# Designing a minibinder against CbiX

A binder at this site faces a chemically mixed surface of charged arginines, aromatic rings, aliphatic side chains and exposed backbone. Covering nonpolar groups is generally favorable, but polar groups that lose their water need new partners. The target is the cobalamin biosynthesis protein CbiX from Gemmatimonadota, and the binder has 78 residues. All structures and changes in binding described here are computed, not measured.

Target sequence: MGWWRDLTSTGRSGLADHREREPRKRREPHFTRYIGHMRAILLVDHGSVRPEANHMLDCVANLLQEMVGPAVLVRAAHMELAEPLIPEGVEACVEAGATELVVFPYMLSPGKHSTRDIPRIVAEATRGHPELRVRVTPAFGVHAKLAEVIAERAGVEVTSGVAECTRCWNPDGSIGACGDACCARAAAATAAERSAARA

Starting binder: GPPPSDELMDEILAIILDYNRATGSKVQLLYDAEKNTVNVIFPSPKGLDVEELPVDDYDEDELLDAVEEVLAAALRRQ

Modelled complex:
Amino acid sequence: MGWWRDLTSTGRSGLADHREREPRKRREPHFTRYIGHMRAILLVDHGSVRPEANHMLDCVANLLQEMVGPAVLVRAAHMELAEPLIPEGVEACVEAGATELVVFPYMLSPGKHSTRDIPRIVAEATRGHPELRVRVTPAFGVHAKLAEVIAERAGVEVTSGVAECTRCWNPDGSIGACGDACCARAAAATAAERSAARA
Amino acid sequence: GPPPSDELMDEILAIILDYNRATGSKVQLLYDAEKNTVNVIFPSPKGLDVEELPVDDYDEDELLDAVEEVLAAALRRQ
Repeated sequence: MGWWRDLTSTGRSGLADHREREPRKRREPHFTRYIGHMRAILLVDHGSVRPEANHMLDCVANLLQEMVGPAVLVRAAHMELAEPLIPEGVEACVEAGATELVVFPYMLSPGKHSTRDIPRIVAEATRGHPELRVRVTPAFGVHAKLAEVIAERAGVEVTSGVAECTRCWNPDGSIGACGDACCARAAAATAAERSAARA
Repeated sequence: GPPPSDELMDEILAIILDYNRATGSKVQLLYDAEKNTVNVIFPSPKGLDVEELPVDDYDEDELLDAVEEVLAAALRRQ
């Protein structure tokens, strides 16, 4: 339980009785505090001066909205150069009743924006909504469904799923911790190349 | 490592909201799935101060303890 409440309400008198603090107990009632659980997905790209690029994100959001149905809200926003910007996208989701916000960086790979800028901008944009449960997903990265789109567009039949030791990845698309020495070396080499490139 | 469950994230949020109620603060919770970090975010005069808690460093009870310690440490610095 929040032992810090004792520090604020009782002052420093508890220091003389350091011997005991009530053991932490799991909080069950918090599930009953969230009436109306609506998830919103906010797709975020860099934004562009080219309207066609910005419109494409709207099209992706509309497609996803159709695929997930009306119980999940899907919206698009841009880091810069085009409206709505991320703060406006967040407010639109909250005004629609979102209690959970999932921000998806619409980017092919992890980078400065997806690992640093978007979480920071989202934290700023959600400051007025501390009750909002906020999550930022990974970018697209490595994912079997993304590879299937590539194969389809290339006119190439998918004949094998996985098993090559060329990349560390999980079936859910996240970067995995493969136990093979080859996978561990490949991941380390990629990280070294990334940190050495572009000084 | 695996992300925190929805249940664990709800527990963490409840701890933070209780802290806010008790202290008048506006501490935020953000899960960064790319880094697999639970971020406890404090307002500051010039922006935000972020305490990143790597999920892989903790089991669930340890993560809850770490969140409470971050909050307690922030209170002691006032």

Each mutant is made from the working design, the best binder so far, and compared with it.

1. The first mutant changes aspartate 18 to phenylalanine and threonine 23 to arginine, both in the binder's first helix. Asp18 rests against target Trp4, while Thr23 has no lasting contact. Predicted binding is essentially unchanged, so the starting design stays. Phe18 reaches target Trp3 as well as Trp4, but the binder shifts and its Tyr19 trades Trp4 for Trp3. The gains and losses may cancel.

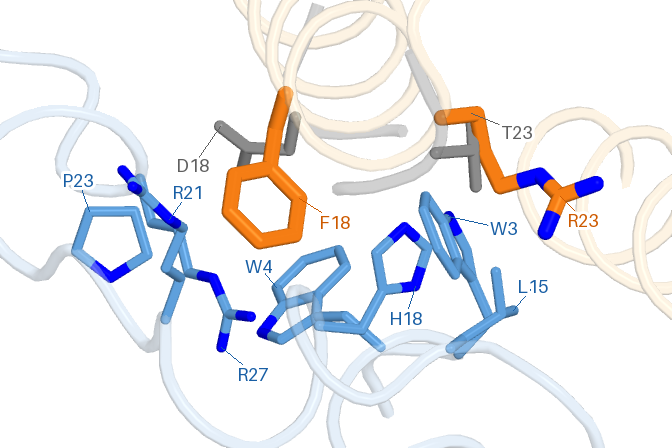
Aspartate 18 to phenylalanine and threonine 23 to arginine, with old side chains gray, new ones orange, and target residues including Trp3, Trp4 and Arg27 blue. Here and below, any dashes link polar atoms that lie close in one sampled model; some don't hold up in repeat predictions, and the text doesn't count them.

2. In the same helix, aspartate 10 to leucine is paired with threonine 23 to tyrosine. Asp10 forms a salt bridge with target Arg133, and Thr23 has no regular partner. The pair is expected to reduce affinity greatly. No reliable bound structure emerges. Loss of the salt bridge is a plausible cause, although Tyr23 may contribute.

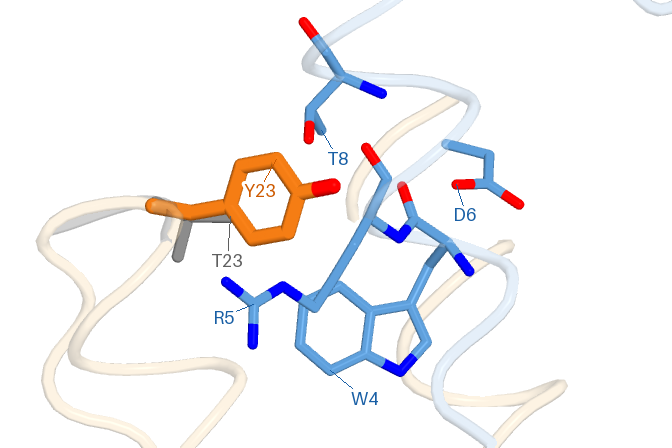
Threonine 23 to tyrosine, overlaid on the earlier pose near target Trp4, Arg5, Asp6 and Thr8.

3. Next come arginine 21 to glutamate in the first helix and glutamate 34 to alanine in a loop. Arg21 makes no persistent contact, whereas Glu34 lies against target Thr115 and Pro138. This mutant is predicted to boost binding and becomes the working design. Ala34 retains only the Pro138 contact, Glu21 finds no partner, and binder Glu68 gains a hydrogen bond to target Trp3. Removing a carboxylate from beside a proline may help, as may less positive charge near an arginine-rich target, but the effects cannot be separated.

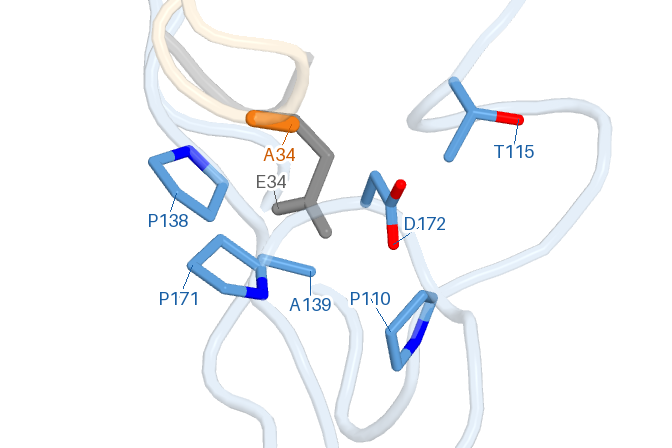
Glutamate 34 to alanine, with target residues including Thr115, Pro138 and Pro171.

4. The first helix receives isoleucine 15 to tyrosine and asparagine 20 to glutamate. Ile15 contacts target Trp4, and Asn20 grazes target Pro130. A large loss of affinity is expected, and the binder cannot be placed with confidence. Tyrosine may crowd the tryptophan, or the new charge may be poorly accommodated.

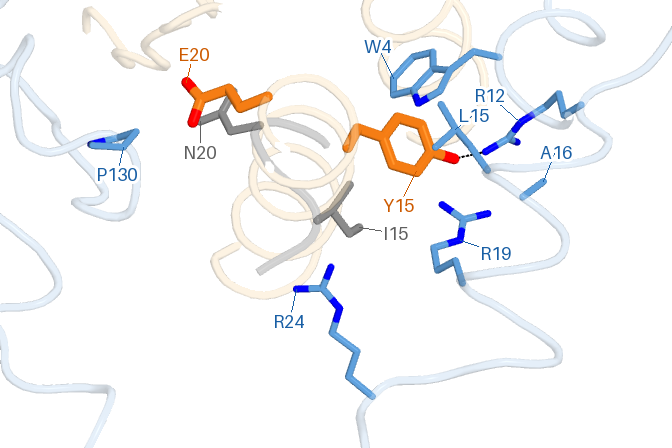
Isoleucine 15 to tyrosine and asparagine 20 to glutamate, with target residues including Trp4, Arg24 and Pro130.

5. A single mutation in the first strand takes glutamine 28 to arginine. Gln28 hydrogen-bonds to target Thr126 and to the backbone of Ala123 and Thr126, and leans on Arg127. Expected affinity stays about level, and the mutation is not kept. Arg28 retains the Ala123 bond and Arg127 contact and reaches target Pro130, which perhaps offsets losing the bonds to Thr126.

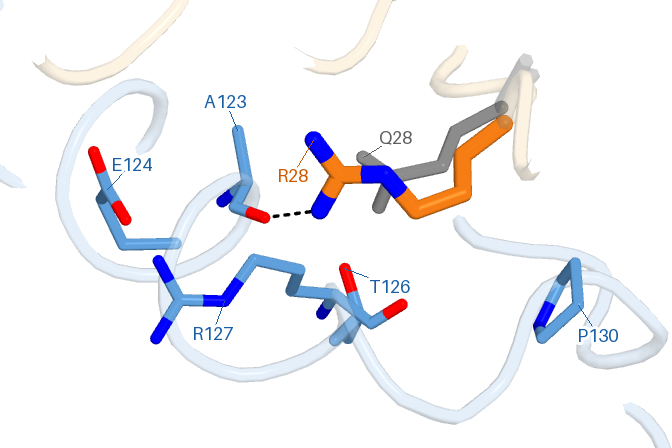
Glutamine 28 to arginine beside target Ala123, Thr126, Arg127 and Pro130.

6. This mutant combines aspartate 10 to phenylalanine with leucine 64 to glutamine. Asp10 pairs with target Arg133, while Leu64, in the second helix, lies against target Arg24. The mutations are predicted to diminish binding sharply, leaving no dependable model of the complex. Both mutants that make position 10 hydrophobic fare badly, which suggests that its salt bridge matters, though neither tests it alone.

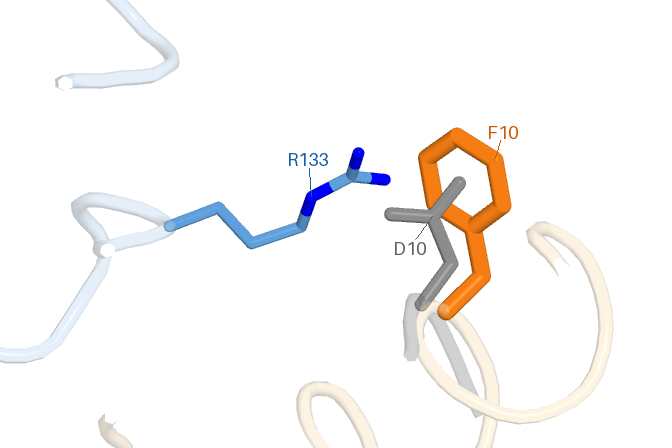
Aspartate 10 to phenylalanine, overlaid on the earlier pose beside target Arg133.

7. Asparagine 20 to tryptophan accompanies leucine 30 to tyrosine. Asn20 only brushes target Pro130, whereas Leu30, in the first strand, sits against target Val134 and Val136. Affinity is expected to fall steeply, and the bound arrangement is uncertain. The valine patch may suit leucine better than a longer ring with a polar tip, but the bulky Trp20 could also be responsible.

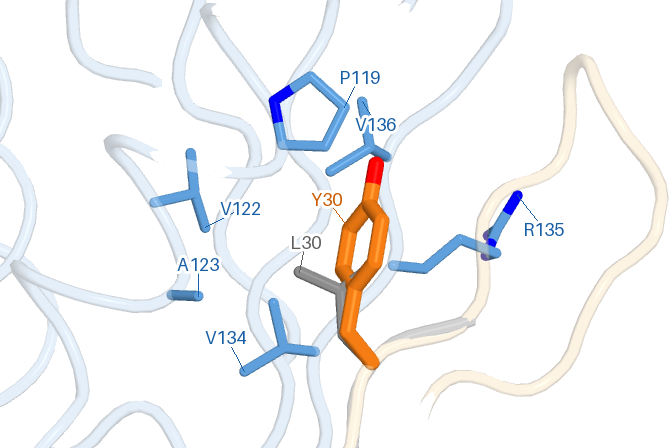
Leucine 30 to tyrosine, overlaid on the earlier pose among target Pro119, Val122, Ala123, Val134 and Val136.

8. Lysine 26 to glutamate, in a loop, is joined by aspartate 32 to asparagine, in the first strand. Lys26 skims target Arg127, and Asp32 lightly touches target Thr115, Pro119 and Val136. Together they are expected to enhance affinity, and both enter the working design. Asn32 hydrogen-bonds to the Thr115 backbone, while Glu26 has no stable contact. Binder Leu30 gains target Pro119, although binder Glu68 lets go of target Trp3. An amide can donate a hydrogen bond where a carboxylate cannot, which may explain the gain, but the charge reversal at position 26 could share the credit.

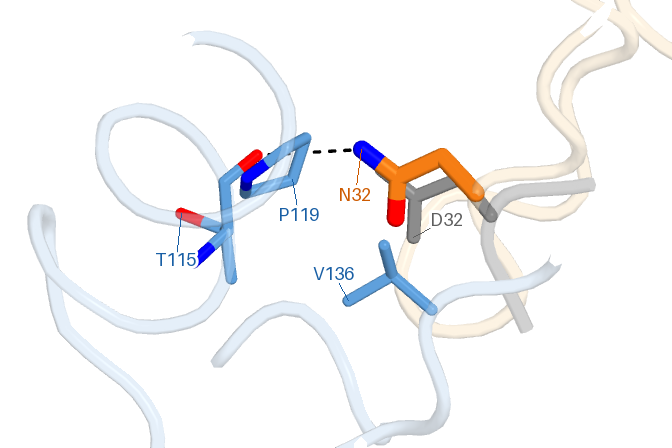
Aspartate 32 to asparagine beside target Thr115, Pro119 and Val136.

9. In the second helix, aspartate 61 to leucine replaces a residue that forms a salt bridge with target Arg24. Binding is predicted to change little, so Asp61 stays. Leu61 makes no lasting contact. This bridge may be dispensable because other acidic residues on the helix can pair with the same arginine.

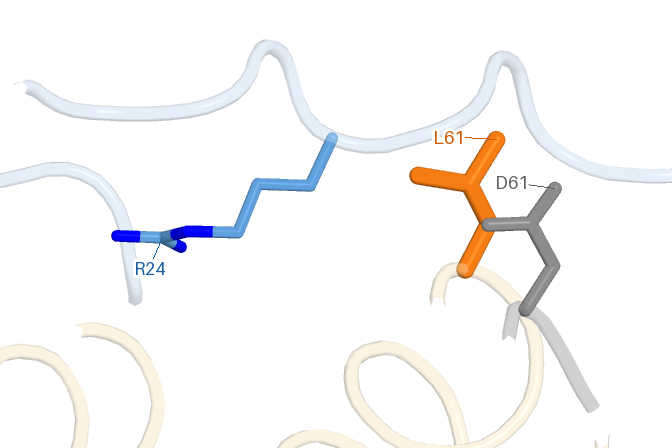
Aspartate 61 to leucine near target Arg24.

10. The next mutations are asparagine 32 to tyrosine and, in the second helix, leucine 71 to tryptophan. Asn32 bonds to the backbone of target Thr115, and Leu71 contacts target Trp4. The prediction is greatly diminished binding. Tyr32 keeps the hydrogen bond and adds contacts with target Pro119 and Val136, but the binder shifts, and neither its Trp71 nor its Tyr19 holds Trp4. Either large ring might force this movement, so added local contact need not improve the whole interface.

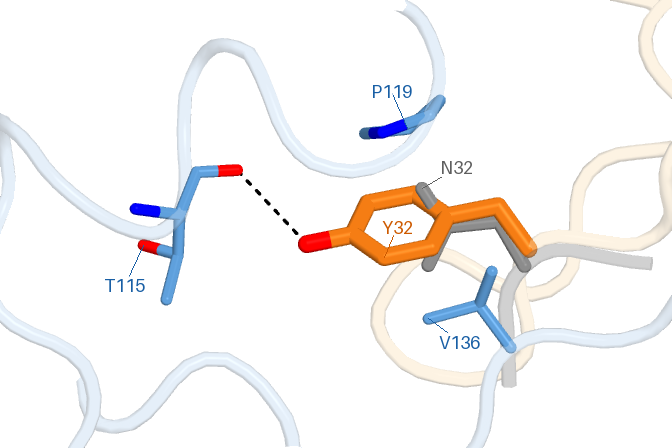
Asparagine 32 to tyrosine beside target Thr115, Pro119 and Val136.

11. Serine 5 to aspartate is combined with leucine 71 to lysine. Ser5 lies in a loop without a regular target partner, while Leu71 rests on target Trp4. This mutant is expected to reduce affinity. Neither new residue engages the target, and the binder moves, separating its Tyr19 from Trp4 and its Leu13 from target Arg133. Both replacements of Leu71 lose the tryptophan contact, suggesting a preference for a medium aliphatic side chain, though each comes with another mutation.

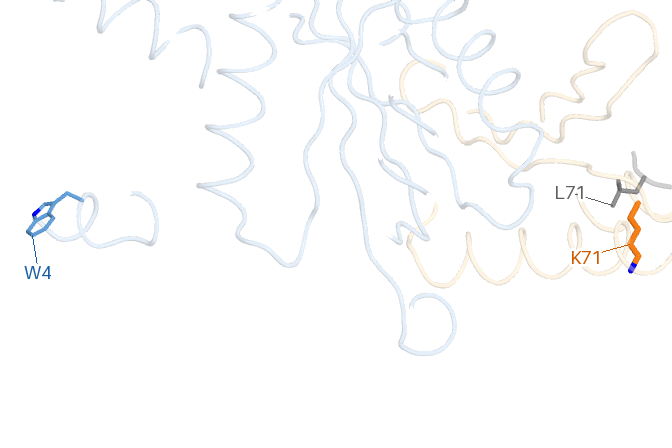
Leucine 71 to lysine near target Trp4.

12. Back in the first helix, the mutations are leucine 13 to lysine and aspartate 18 to glutamate. Leu13 lies along target Arg133, and Asp18 now forms a salt bridge with target Arg27. Predicted binding drops severely, with no trustworthy placement of the binder. Repulsion between Lys13 and Arg133 is a reasonable explanation, but the longer acid at position 18 cannot be excluded.

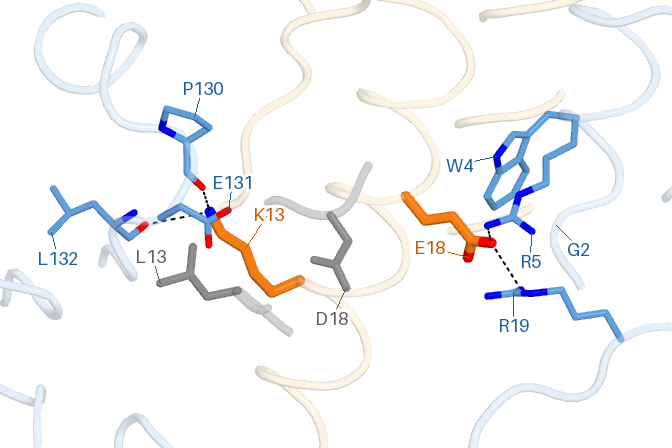
Leucine 13 to lysine and aspartate 18 to glutamate, with target residues including Trp4, Arg5, Pro130 and Glu131.

13. Leucine 30 to arginine is tested alone. Leu30 now nestles among target Pro119, Val122, Ala123, Val134 and Val136. The mutation is expected to reduce affinity drastically, and no convincing complex is found. Arginine probably cannot shed its water in this nonpolar patch, which offers no compensating charge.

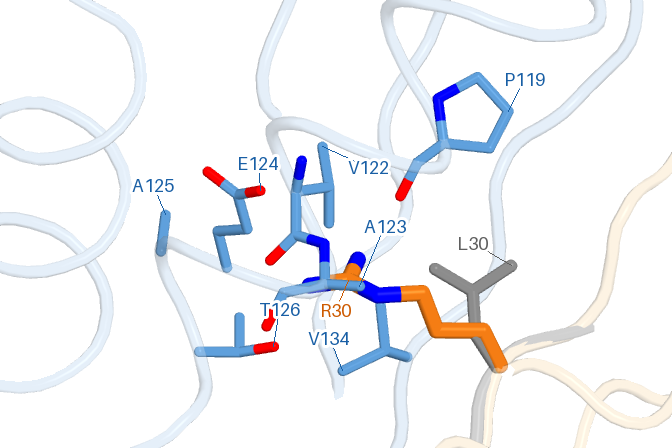
Leucine 30 to arginine, overlaid on the earlier pose near target Pro119, Val122, Ala123 and Val134.

14. In the loop after the first strand, the mutation is alanine 33 to glutamate. Ala33 shares a backbone hydrogen bond with target Val136 and touches Thr137 and Pro138. The change is predicted to boost binding and joins the working design. Glu33 preserves those contacts and adds a salt bridge to target Arg135, the likely source of the gain. Elsewhere, binder Glu11 pairs with target Arg26, and binder Glu68 regains contact with target Trp3.

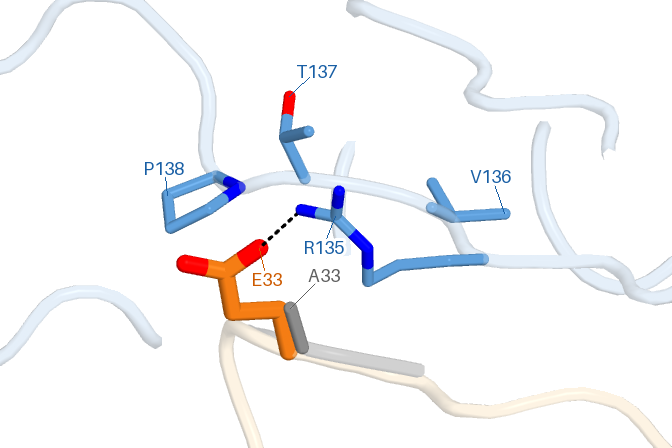
Alanine 33 to glutamate beside target Arg135, Val136, Thr137 and Pro138.

15. Leucine 30 to arginine is tried again, now with Glu33 present. Leu30 occupies the same nonpolar patch as before. Once more, affinity is expected to fall greatly, and the binder has no well-defined position. The added salt bridge apparently cannot compensate for a charge among these aliphatic side chains.

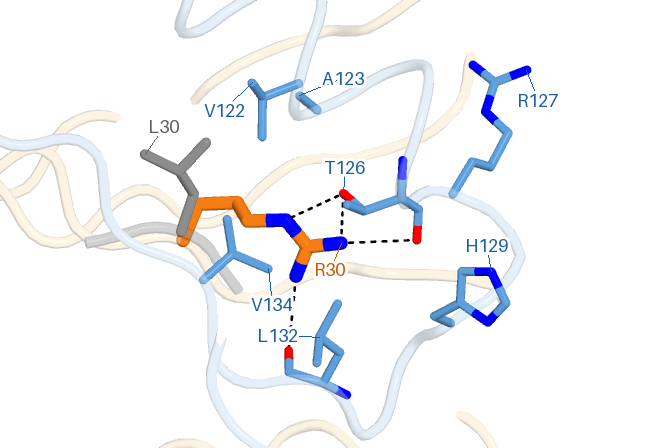
Leucine 30 to arginine, with target residues including Val122, Ala123, Thr126 and Val134.

16. Leucine 29 to glutamate alters the neighboring strand residue, which makes only glancing contact with target Leu132 and Val134. This mutation is predicted to diminish binding. Glu29 brushes the same residues and target Arg133 without forming a salt bridge, so the contacts do not explain the loss. Leucine may instead support the binder's own fold.

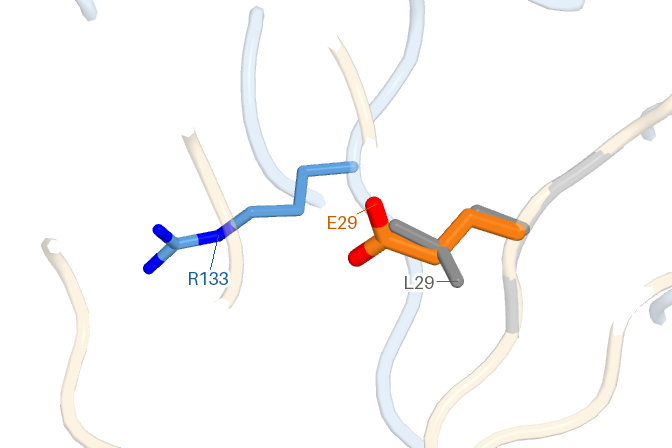
Leucine 29 to glutamate near target Arg133.

The best design overall is mutant 14. It carries arginine 21 to glutamate, lysine 26 to glutamate, aspartate 32 to asparagine, alanine 33 to glutamate and glutamate 34 to alanine. Together these are expected to enhance affinity greatly over the start, and the interface is modelled with confidence.

Final binder: GPPPSDELMDEILAIILDYNEATGSEVQLLYNEAKNTVNVIFPSPKGLDVEELPVDDYDEDELLDAVEEVLAAALRRQ

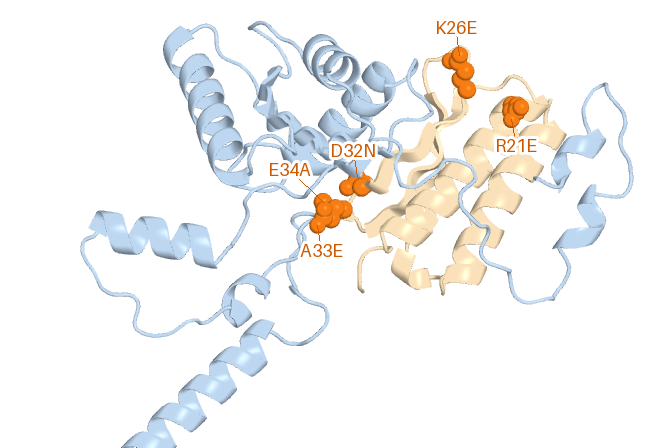
The final complex, with the target pale blue, the binder pale orange, and side chains that differ from the start as orange spheres.

Against this target, the predictions favor a binder whose backbone, at positions 31 and 33, pairs with target Val134 and Val136, while its Leu30 fills the adjacent nonpolar patch. Glutamate at binder position 33 complements target Arg135. Asparagine at 32 and alanine at 34 are also favored, although each is supported only as part of a pair. On the helices, the favored designs keep an acid at 10 and a leucine at 13 against target Arg133, and aliphatic residues at 15 and 71 against target Trp4. Positions 18, 28 and 61 each tolerate a quite different side chain.

The clearest things to avoid are arginine at binder position 30 and glutamate at 29. With less certainty, the predictions also disfavor a hydrophobic residue at 10, lysine at 13 or 71, and large aromatic rings in place of the aliphatic residues at 15, 30 and 71.